The target was small ribosomal subunit protein bS20 from the PVC group.

Target sequence: MAEEKSEKNKKTRRPSPLKRDIQDERRRLHNKQFRSRVRTTIRVLQEALQASDKAKHTEMLSELFSLMDKGVKTGVFKQNKADRTKSRFAKTA

Starting nanobody, numbered sequentially along the chain: QVQLVESGGGSVQAGGSLRLSCAASGQTDDIIILGWFRQAPGKEREGVAALITLGDVPYYADSVKGRFTVSLDNAKNTVYLQMNSLKPEDTALYYCAAIERGIKYLFSPSNYAYWGQGTQVTVSA

Co-folded model of the target and the binder:
Amino acid sequence: MAEEKSEKNKKTRRPSPLKRDIQDERRRLHNKQFRSRVRTTIRVLQEALQASDKAKHTEMLSELFSLMDKGVKTGVFKQNKADRTKSRFAKTA
Amino acid sequence: QVQLVESGGGSVQAGGSLRLSCAASGQTDDIIILGWFRQAPGKEREGVAALITLGDVPYYADSVKGRFTVSLDNAKNTVYLQMNSLKPEDTALYYCAAIERGIKYLFSPSNYAYWGQGTQVTVSA
Repeated sequence: MAEEKSEKNKKTRRPSPLKRDIQDERRRLHNKQFRSRVRTTIRVLQEALQASDKAKHTEMLSELFSLMDKGVKTGVFKQNKADRTKSRFAKTA
Repeated sequence: QVQLVESGGGSVQAGGSLRLSCAASGQTDDIIILGWFRQAPGKEREGVAALITLGDVPYYADSVKGRFTVSLDNAKNTVYLQMNSLKPEDTALYYCAAIERGIKYLFSPSNYAYWGQGTQVTVSA
């Protein structure tokens, strides 16, 4: 919402392609922040495996699945990708 | 089925650099961990680096931390091992390997289902 107020007035000064560039950058930043959260979760999951901490491993796997679902909801992932990833990560050594 | 083909090996002097490539083909969407292993003559195969493909999460053996970098080009289905500050002790046959299911111990060769044929790296003093 707020982006329209300042960017709309700025739009009369900026071509339409520049407006698209701003929206693309916001999307890239959102995706980067989300992927960083996924990376952190995977690291803790792997650490729990190496430490044989089964309770933490289960907790972090559940957190990863929640992040995958949020990714689908916000358009970062397609449903098929989220479903395949959950299936592949659910099996442990 | 997944096929892995390594390339980029060769001979360099100590302090030099090499970049290994591992091209993956087949059902590569199933791969969740890509690993680099090496084996020197008379020694057991040891883990060097690994990458968890979701999130591109890298891991390194202590002996190579700070010198080697693993990365993935998803568009080319190719994993790279950039090896800097090479030492004679790095001389080995380097293998690429893959896991398609489960988060597992990264440097246990028995956890990897697919293996390349290897590429030789020789570092002279």

All structures and outcomes here came from computation, and no affinity was measured.

The first variant changed the binder's Ile32 to Lys in CDR1, where the isoleucine had packed against target Arg88 and Phe89. Relative to the starting design, the edit made the predicted interaction much weaker. No reliable pose emerged, so there were no new contacts to inspect. A positive charge was probably unwelcome beside a helix already carrying target Arg84 and Arg88.

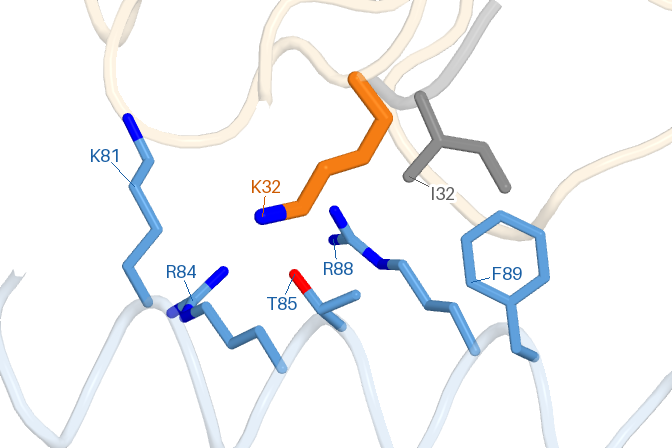
Ile32 to Lys near target Arg84, Thr85, Arg88 and Phe89, with the old side chain gray, the new one orange and target residues blue. These views use one predicted model apiece and draw its polar contacts as dashes; the text goes by what most predictions agree on, which may be fewer bonds.

Next came Pro58 to Lys in CDR2, at a position that only grazed target Arg39. The binder with this edit roughly matched the incumbent in predicted binding. The lysine found no lasting partner, and elsewhere binder Arg101 came close to the similarly charged target Lys91. Position 58 seemed too peripheral to matter much in this pose, and the starting design stayed.

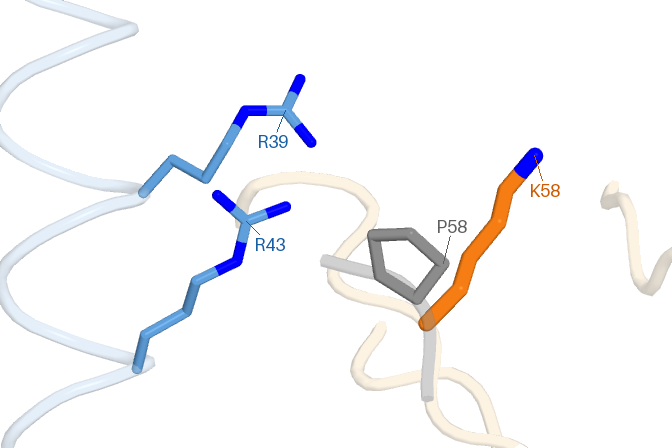
Pro58 to Lys, shown with target Arg39 and Arg43.

In CDR3, Leu106 to Asn replaced a side chain that lay against target Gln46. This variant was predicted to engage the target far less strongly than the incumbent did, and it could not be placed with confidence. Asparagine is close to leucine in size but polar, so the loss of nonpolar packing was a plausible cause.

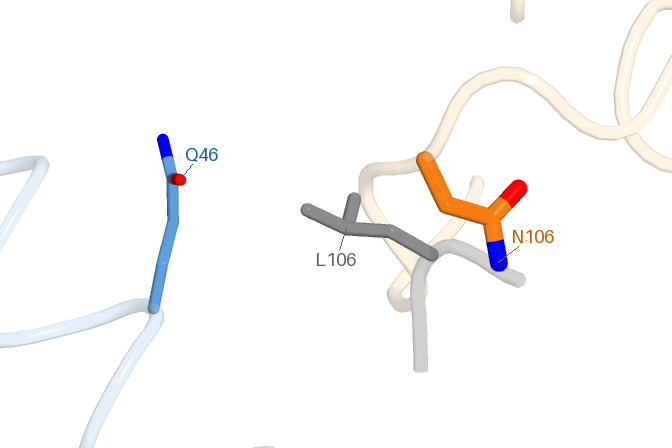
Leu106 to Asn beside target Gln46.

Glu100 to Ala, also in CDR3, removed an acidic side chain from a residue that just brushed target Arg88. Following this edit, the binder was expected to bind much more tightly, and it became the incumbent. The Ala100 backbone formed a hydrogen bond to Arg88. Binder Asp29 gained a salt bridge to target Lys78, and binder Ile32 moved from target Phe89 onto Arg84 and Thr85, while binder Asp30 lost its salt bridge to Arg88. Removing an acid from a binder facing a basic target might sound costly, but this one had formed no salt bridge. The smaller residue may have let the loops settle differently.

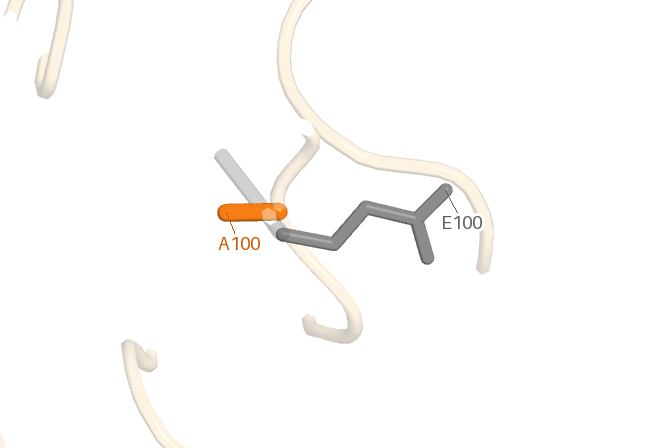
Glu100 to Ala, with no target residue near enough to be drawn.

On that background, Tyr59 to Gly removed a CDR2 ring that rested on target Gln46. The modelled interaction became much weaker than the incumbent's. Glycine made no stable contact, and the losses extended into CDR3: binder Ile103 lost its packing and backbone hydrogen bond with Gln46, and binder Lys104 came off target Gln50. A substantial side chain at 59 likely helped hold this part of the interface together.

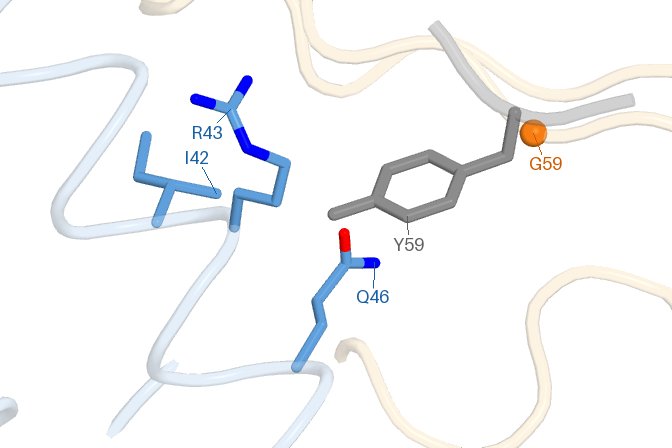
Tyr59 to Gly, shown with target Ile42, Arg43 and Gln46.

Pro58 to Lys was then tried on the Ala100 incumbent, where the proline lightly touched target Arg39 and Arg43. This time the binder underperformed the incumbent in the prediction. Lys58 only skimmed Arg43, and the salt bridge from binder Asp29 to target Lys78 disappeared. The local contacts did not explain the drop, but comparison with the earlier attempt suggested that the edit's effect depended on its background.

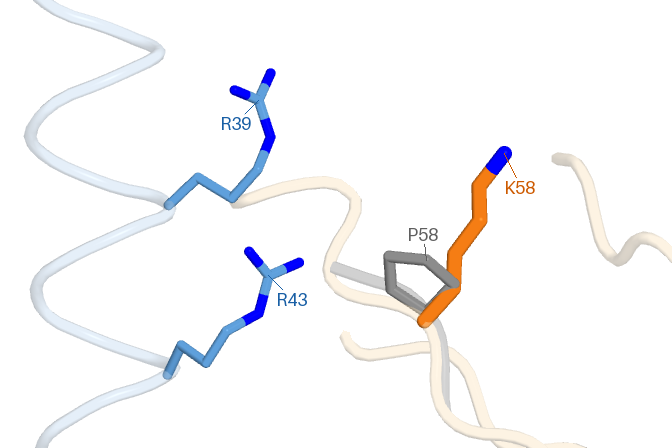
Pro58 to Lys in the Ala100 binder, near target Arg39 and Arg43.

Ile32 to Thr shortened a binder side chain that now packed against target Lys81, Arg84, Thr85 and Arg88. The variant engaged the target far less strongly in the model than the incumbent did. The pose shifted, leaving Thr32 against Arg88 and Phe89, and the salt bridges from binder Asp29 to target Lys78 and binder Asp30 to target Arg84 broke. This particular arrangement probably relied on isoleucine's larger nonpolar surface.

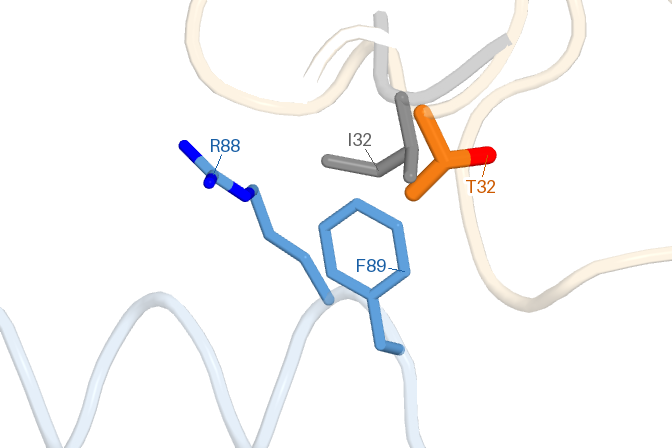
Ile32 to Thr near target Arg88 and Phe89, with the old binder overlaid on the new pose.

Leu106 to Ile moved the branch point of the binder side chain that packed on target Gln46. With this edit, predicted binding was much looser than the incumbent's. Ile106 still packed on Gln46 and added a backbone hydrogen bond to it, but the pose moved. Binder Ile32 left target Arg84 and Thr85, and binder Asp29 lost target Lys78. Taken with the asparagine result, this suggested that position 106 needed leucine's shape as well as its hydrophobicity.

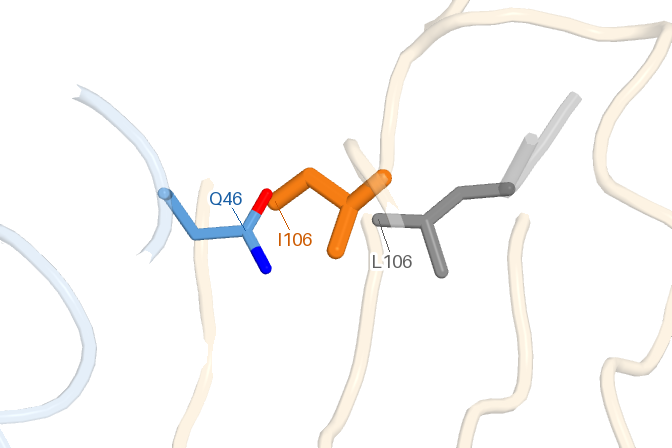
Leu106 to Ile beside target Gln46.

Gly55 to Tyr put a large ring at a CDR2 position whose backbone hydrogen-bonded to target Arg39. Relative to the incumbent, it made the computed interaction far weaker, and no dependable pose was found. Glycine permits backbone angles that other residues resist, so the tyrosine may have distorted the loop or simply lacked room.

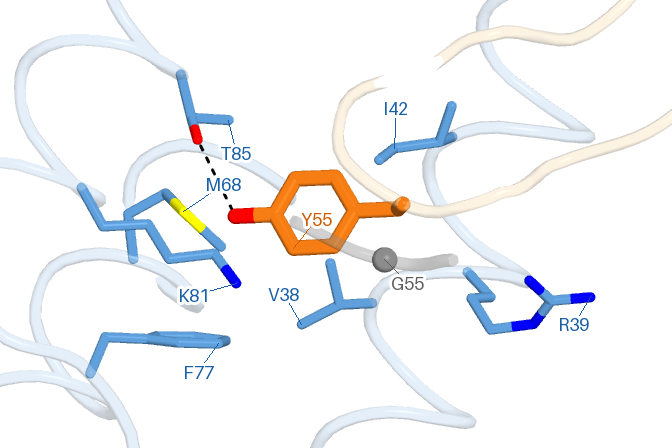
Gly55 to Tyr, shown with target residues including Val38, Arg39, Ile42, Met68 and Phe77.

The next variant combined Ile32 to Thr, Pro58 to Lys, Ala100 to Glu and Gly102 to Tyr. In the incumbent, Ile32 packed on target Lys81, Arg84, Thr85 and Arg88, Pro58 grazed target Arg39 and Arg43, and the Ala100 backbone bonded to Arg88. Gly102, in CDR3, had no consistent contact. The binder with these edits was predicted to outbind the incumbent and replaced it, carrying all four forward.

Tyr102 packed against target Leu45, Leu49 and Phe89, hydrogen-bonded to Gln46, and made a backbone-to-backbone hydrogen bond with Ala93. Thr32 lay on Phe89, Lys58 had no steady partner, and Glu100 only brushed Arg88. Binder Asp30 also regained its salt bridge to Arg88. An aromatic ring covering exposed hydrophobic residues was an appealing explanation, but the tyrosine was never tested alone, so the gain belonged to the combination. Notably, that combination included substitutions that had hurt individually and undid one that had helped.

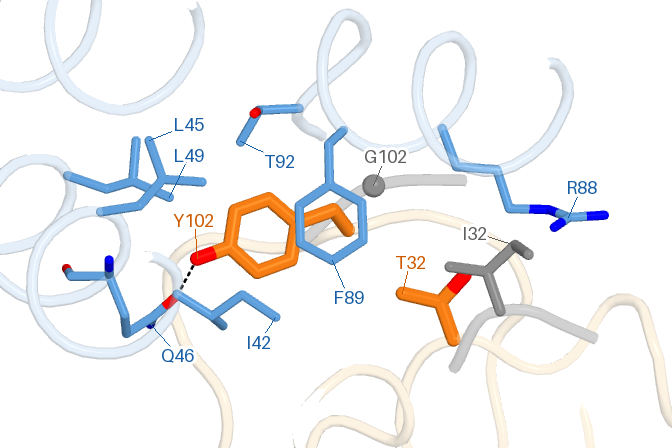
Gly102 to Tyr and Ile32 to Thr, with target residues including Leu45, Gln46, Leu49, Arg88 and Phe89.

Ile52 to Trp enlarged a CDR2 residue that sat against target Ile42 and Phe89. This variant was predicted to engage the target much less strongly than the new incumbent did. The binder adopted a different pose, with Trp52 on target Val44 and Lys56. The indole was probably too large for the space isoleucine had occupied.

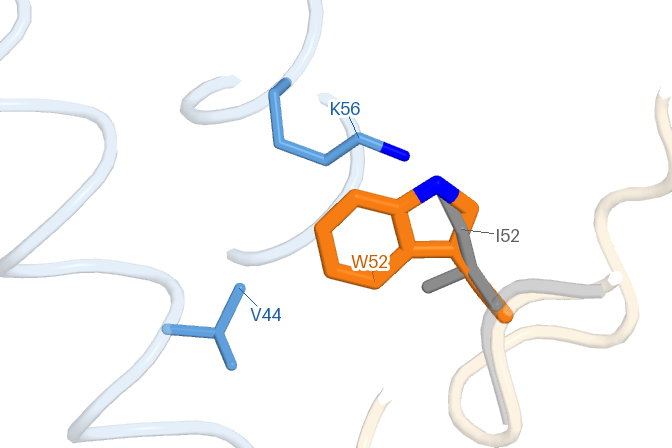
Ile52 to Trp near target Val44 and Lys56, with the old binder overlaid on the new pose.

Tyr59 to His put a smaller ring in place of the one packed on target Gln46. Following the edit, the binder was expected to bind about as tightly as the incumbent, which was kept. His59 made only glancing contact with Gln46. Since glycine had been so costly on the earlier background, a ring here may have mattered more as structural support than for close packing.

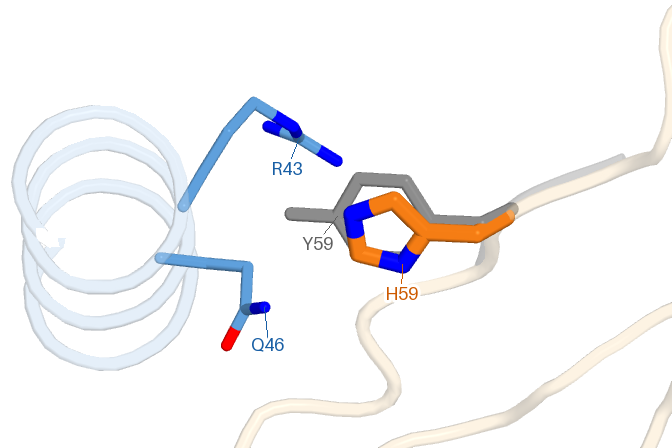
Tyr59 to His, shown with target Arg43 and Gln46.

Ile52 to Phe returned to the binder position against target Ile42 and Phe89. Relative to the incumbent, it weakened the predicted interaction greatly, and the binder had no trustworthy pose. Together with tryptophan, this pointed to a site that suited a compact aliphatic side chain and could not fit an aromatic one.

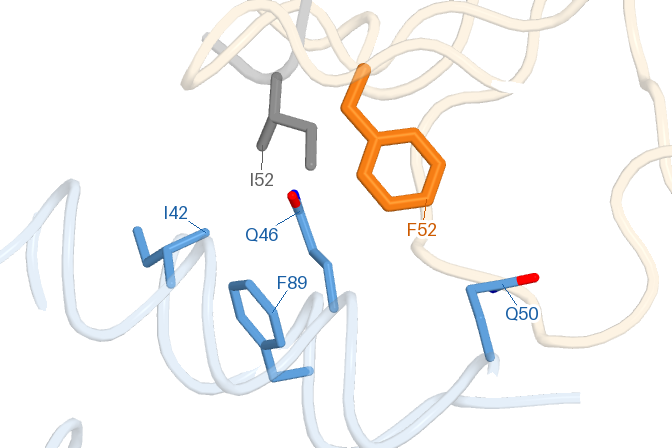
Ile52 to Phe among target Ile42, Gln46, Gln50 and Phe89.

Tyr105 to Asn changed a CDR3 residue that by now hardly reached target Gln50. The resulting binder matched the incumbent in modelled binding and was not carried forward. Asn105 made similarly faint contact, and elsewhere binder Ile52 slipped off target Phe89. The tyrosine was apparently contributing little at this edge of the interface.

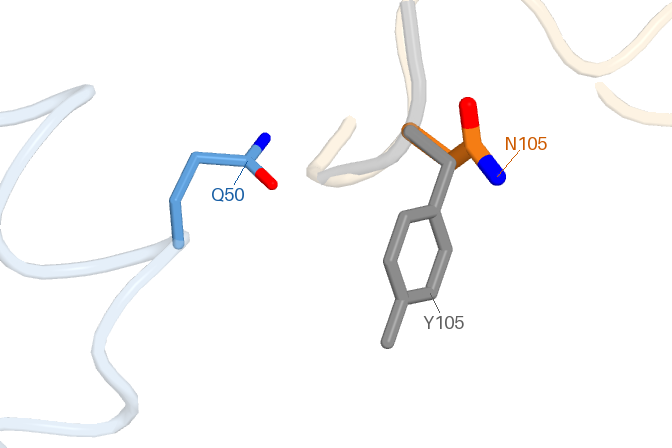
Tyr105 to Asn beside target Gln50.

Arg101 to Gln removed a positive charge from CDR3, where the arginine packed on target Ala93. The variant was predicted to engage the target more strongly than the incumbent did, and it took over. Gln101 itself made no lasting contact. Binder Asp30 gained a backbone hydrogen bond to target Arg88, binder Tyr102 packed onto Arg88, and binder Ile52 reached target Gln46, while binder Thr32, Ile52 and Leu54 all left target Phe89. Reduced repulsion from the basic target was a likely reason, consistent with the earlier sighting of Arg101 near target Lys91.

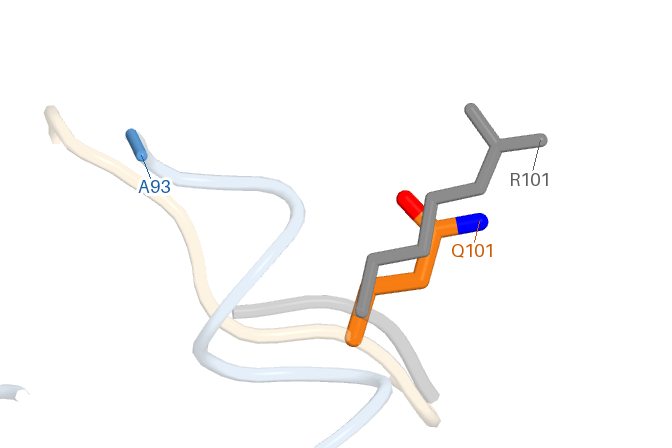
Arg101 to Gln near target Ala93.

Leu54 to Phe enlarged a CDR2 residue nestled among target Ile42, Met68, Phe77 and Thr85. With this edit, the binder was expected to bind far less tightly than the incumbent. Phe54 kept those neighbors and also reached target Val38 and Phe89, but binder Ile52 lost target Gln46 and binder Tyr102 lost target Arg88, though it gained other partners. The contacts did not clearly account for so large a drop. The rigid ring may have crowded the pocket.

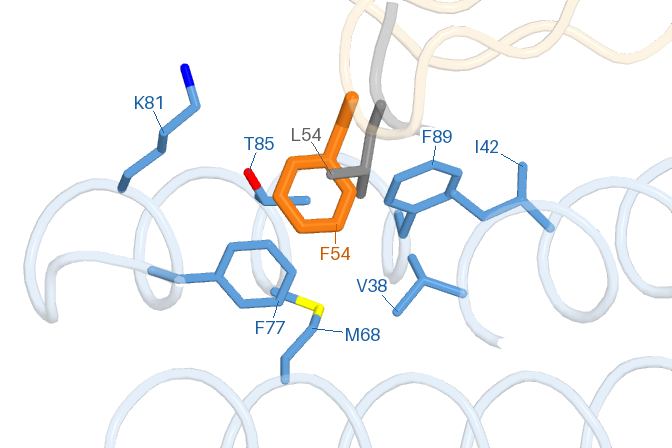
Leu54 to Phe among target Val38, Ile42, Met68, Phe77, Thr85 and Phe89.

The best design overall was therefore the Gln101 variant, which had a confidently modelled interface and much stronger predicted binding than the start. It differed from the starting nanobody by Ile32 to Thr, Pro58 to Lys, Arg101 to Gln and Gly102 to Tyr.

Final sequence: QVQLVESGGGSVQAGGSLRLSCAASGQTDDITILGWFRQAPGKEREGVAALITLGDVKYYADSVKGRFTVSLDNAKNTVYLQMNSLKPEDTALYYCAAIEQYIKYLFSPSNYAYWGQGTQVTVSA

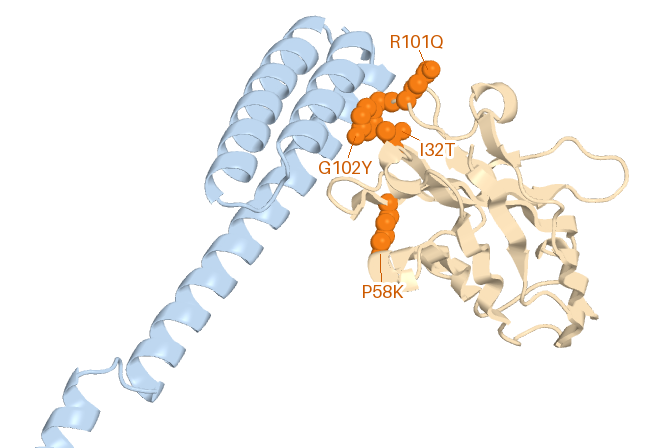
The final complex, with the target pale blue, the binder pale orange and side chains that differ from the start as orange spheres.

For this target, the predictions favored moderately sized aliphatic side chains in CDR2: Ile52 against target Ile42 and Gln46, and Leu54 in the pocket of target Ile42, Met68, Phe77 and Thr85, with glycine kept at 55. Around target Gln46, they favored leucine at binder position 106 and a ring, tyrosine or histidine, at 59. The backbones of binder Ile103 and Lys104 also hydrogen-bonded to that glutamine.

On the target's basic helix, the best model paired binder Asp30 with Arg84 and Arg88, laid binder Tyr102 against Arg88 and Phe89, and had neutral glutamine at 101, although neither Asp30 nor Tyr102 was tested in isolation. Binder position 105 looked permissive, while the preferences at 32, 58 and 100 depended on the accompanying edits. The predictions argued against aromatic residues at 52, 54 and 55, glycine at 59, asparagine or isoleucine at 106, and positive charge at 32 or 101.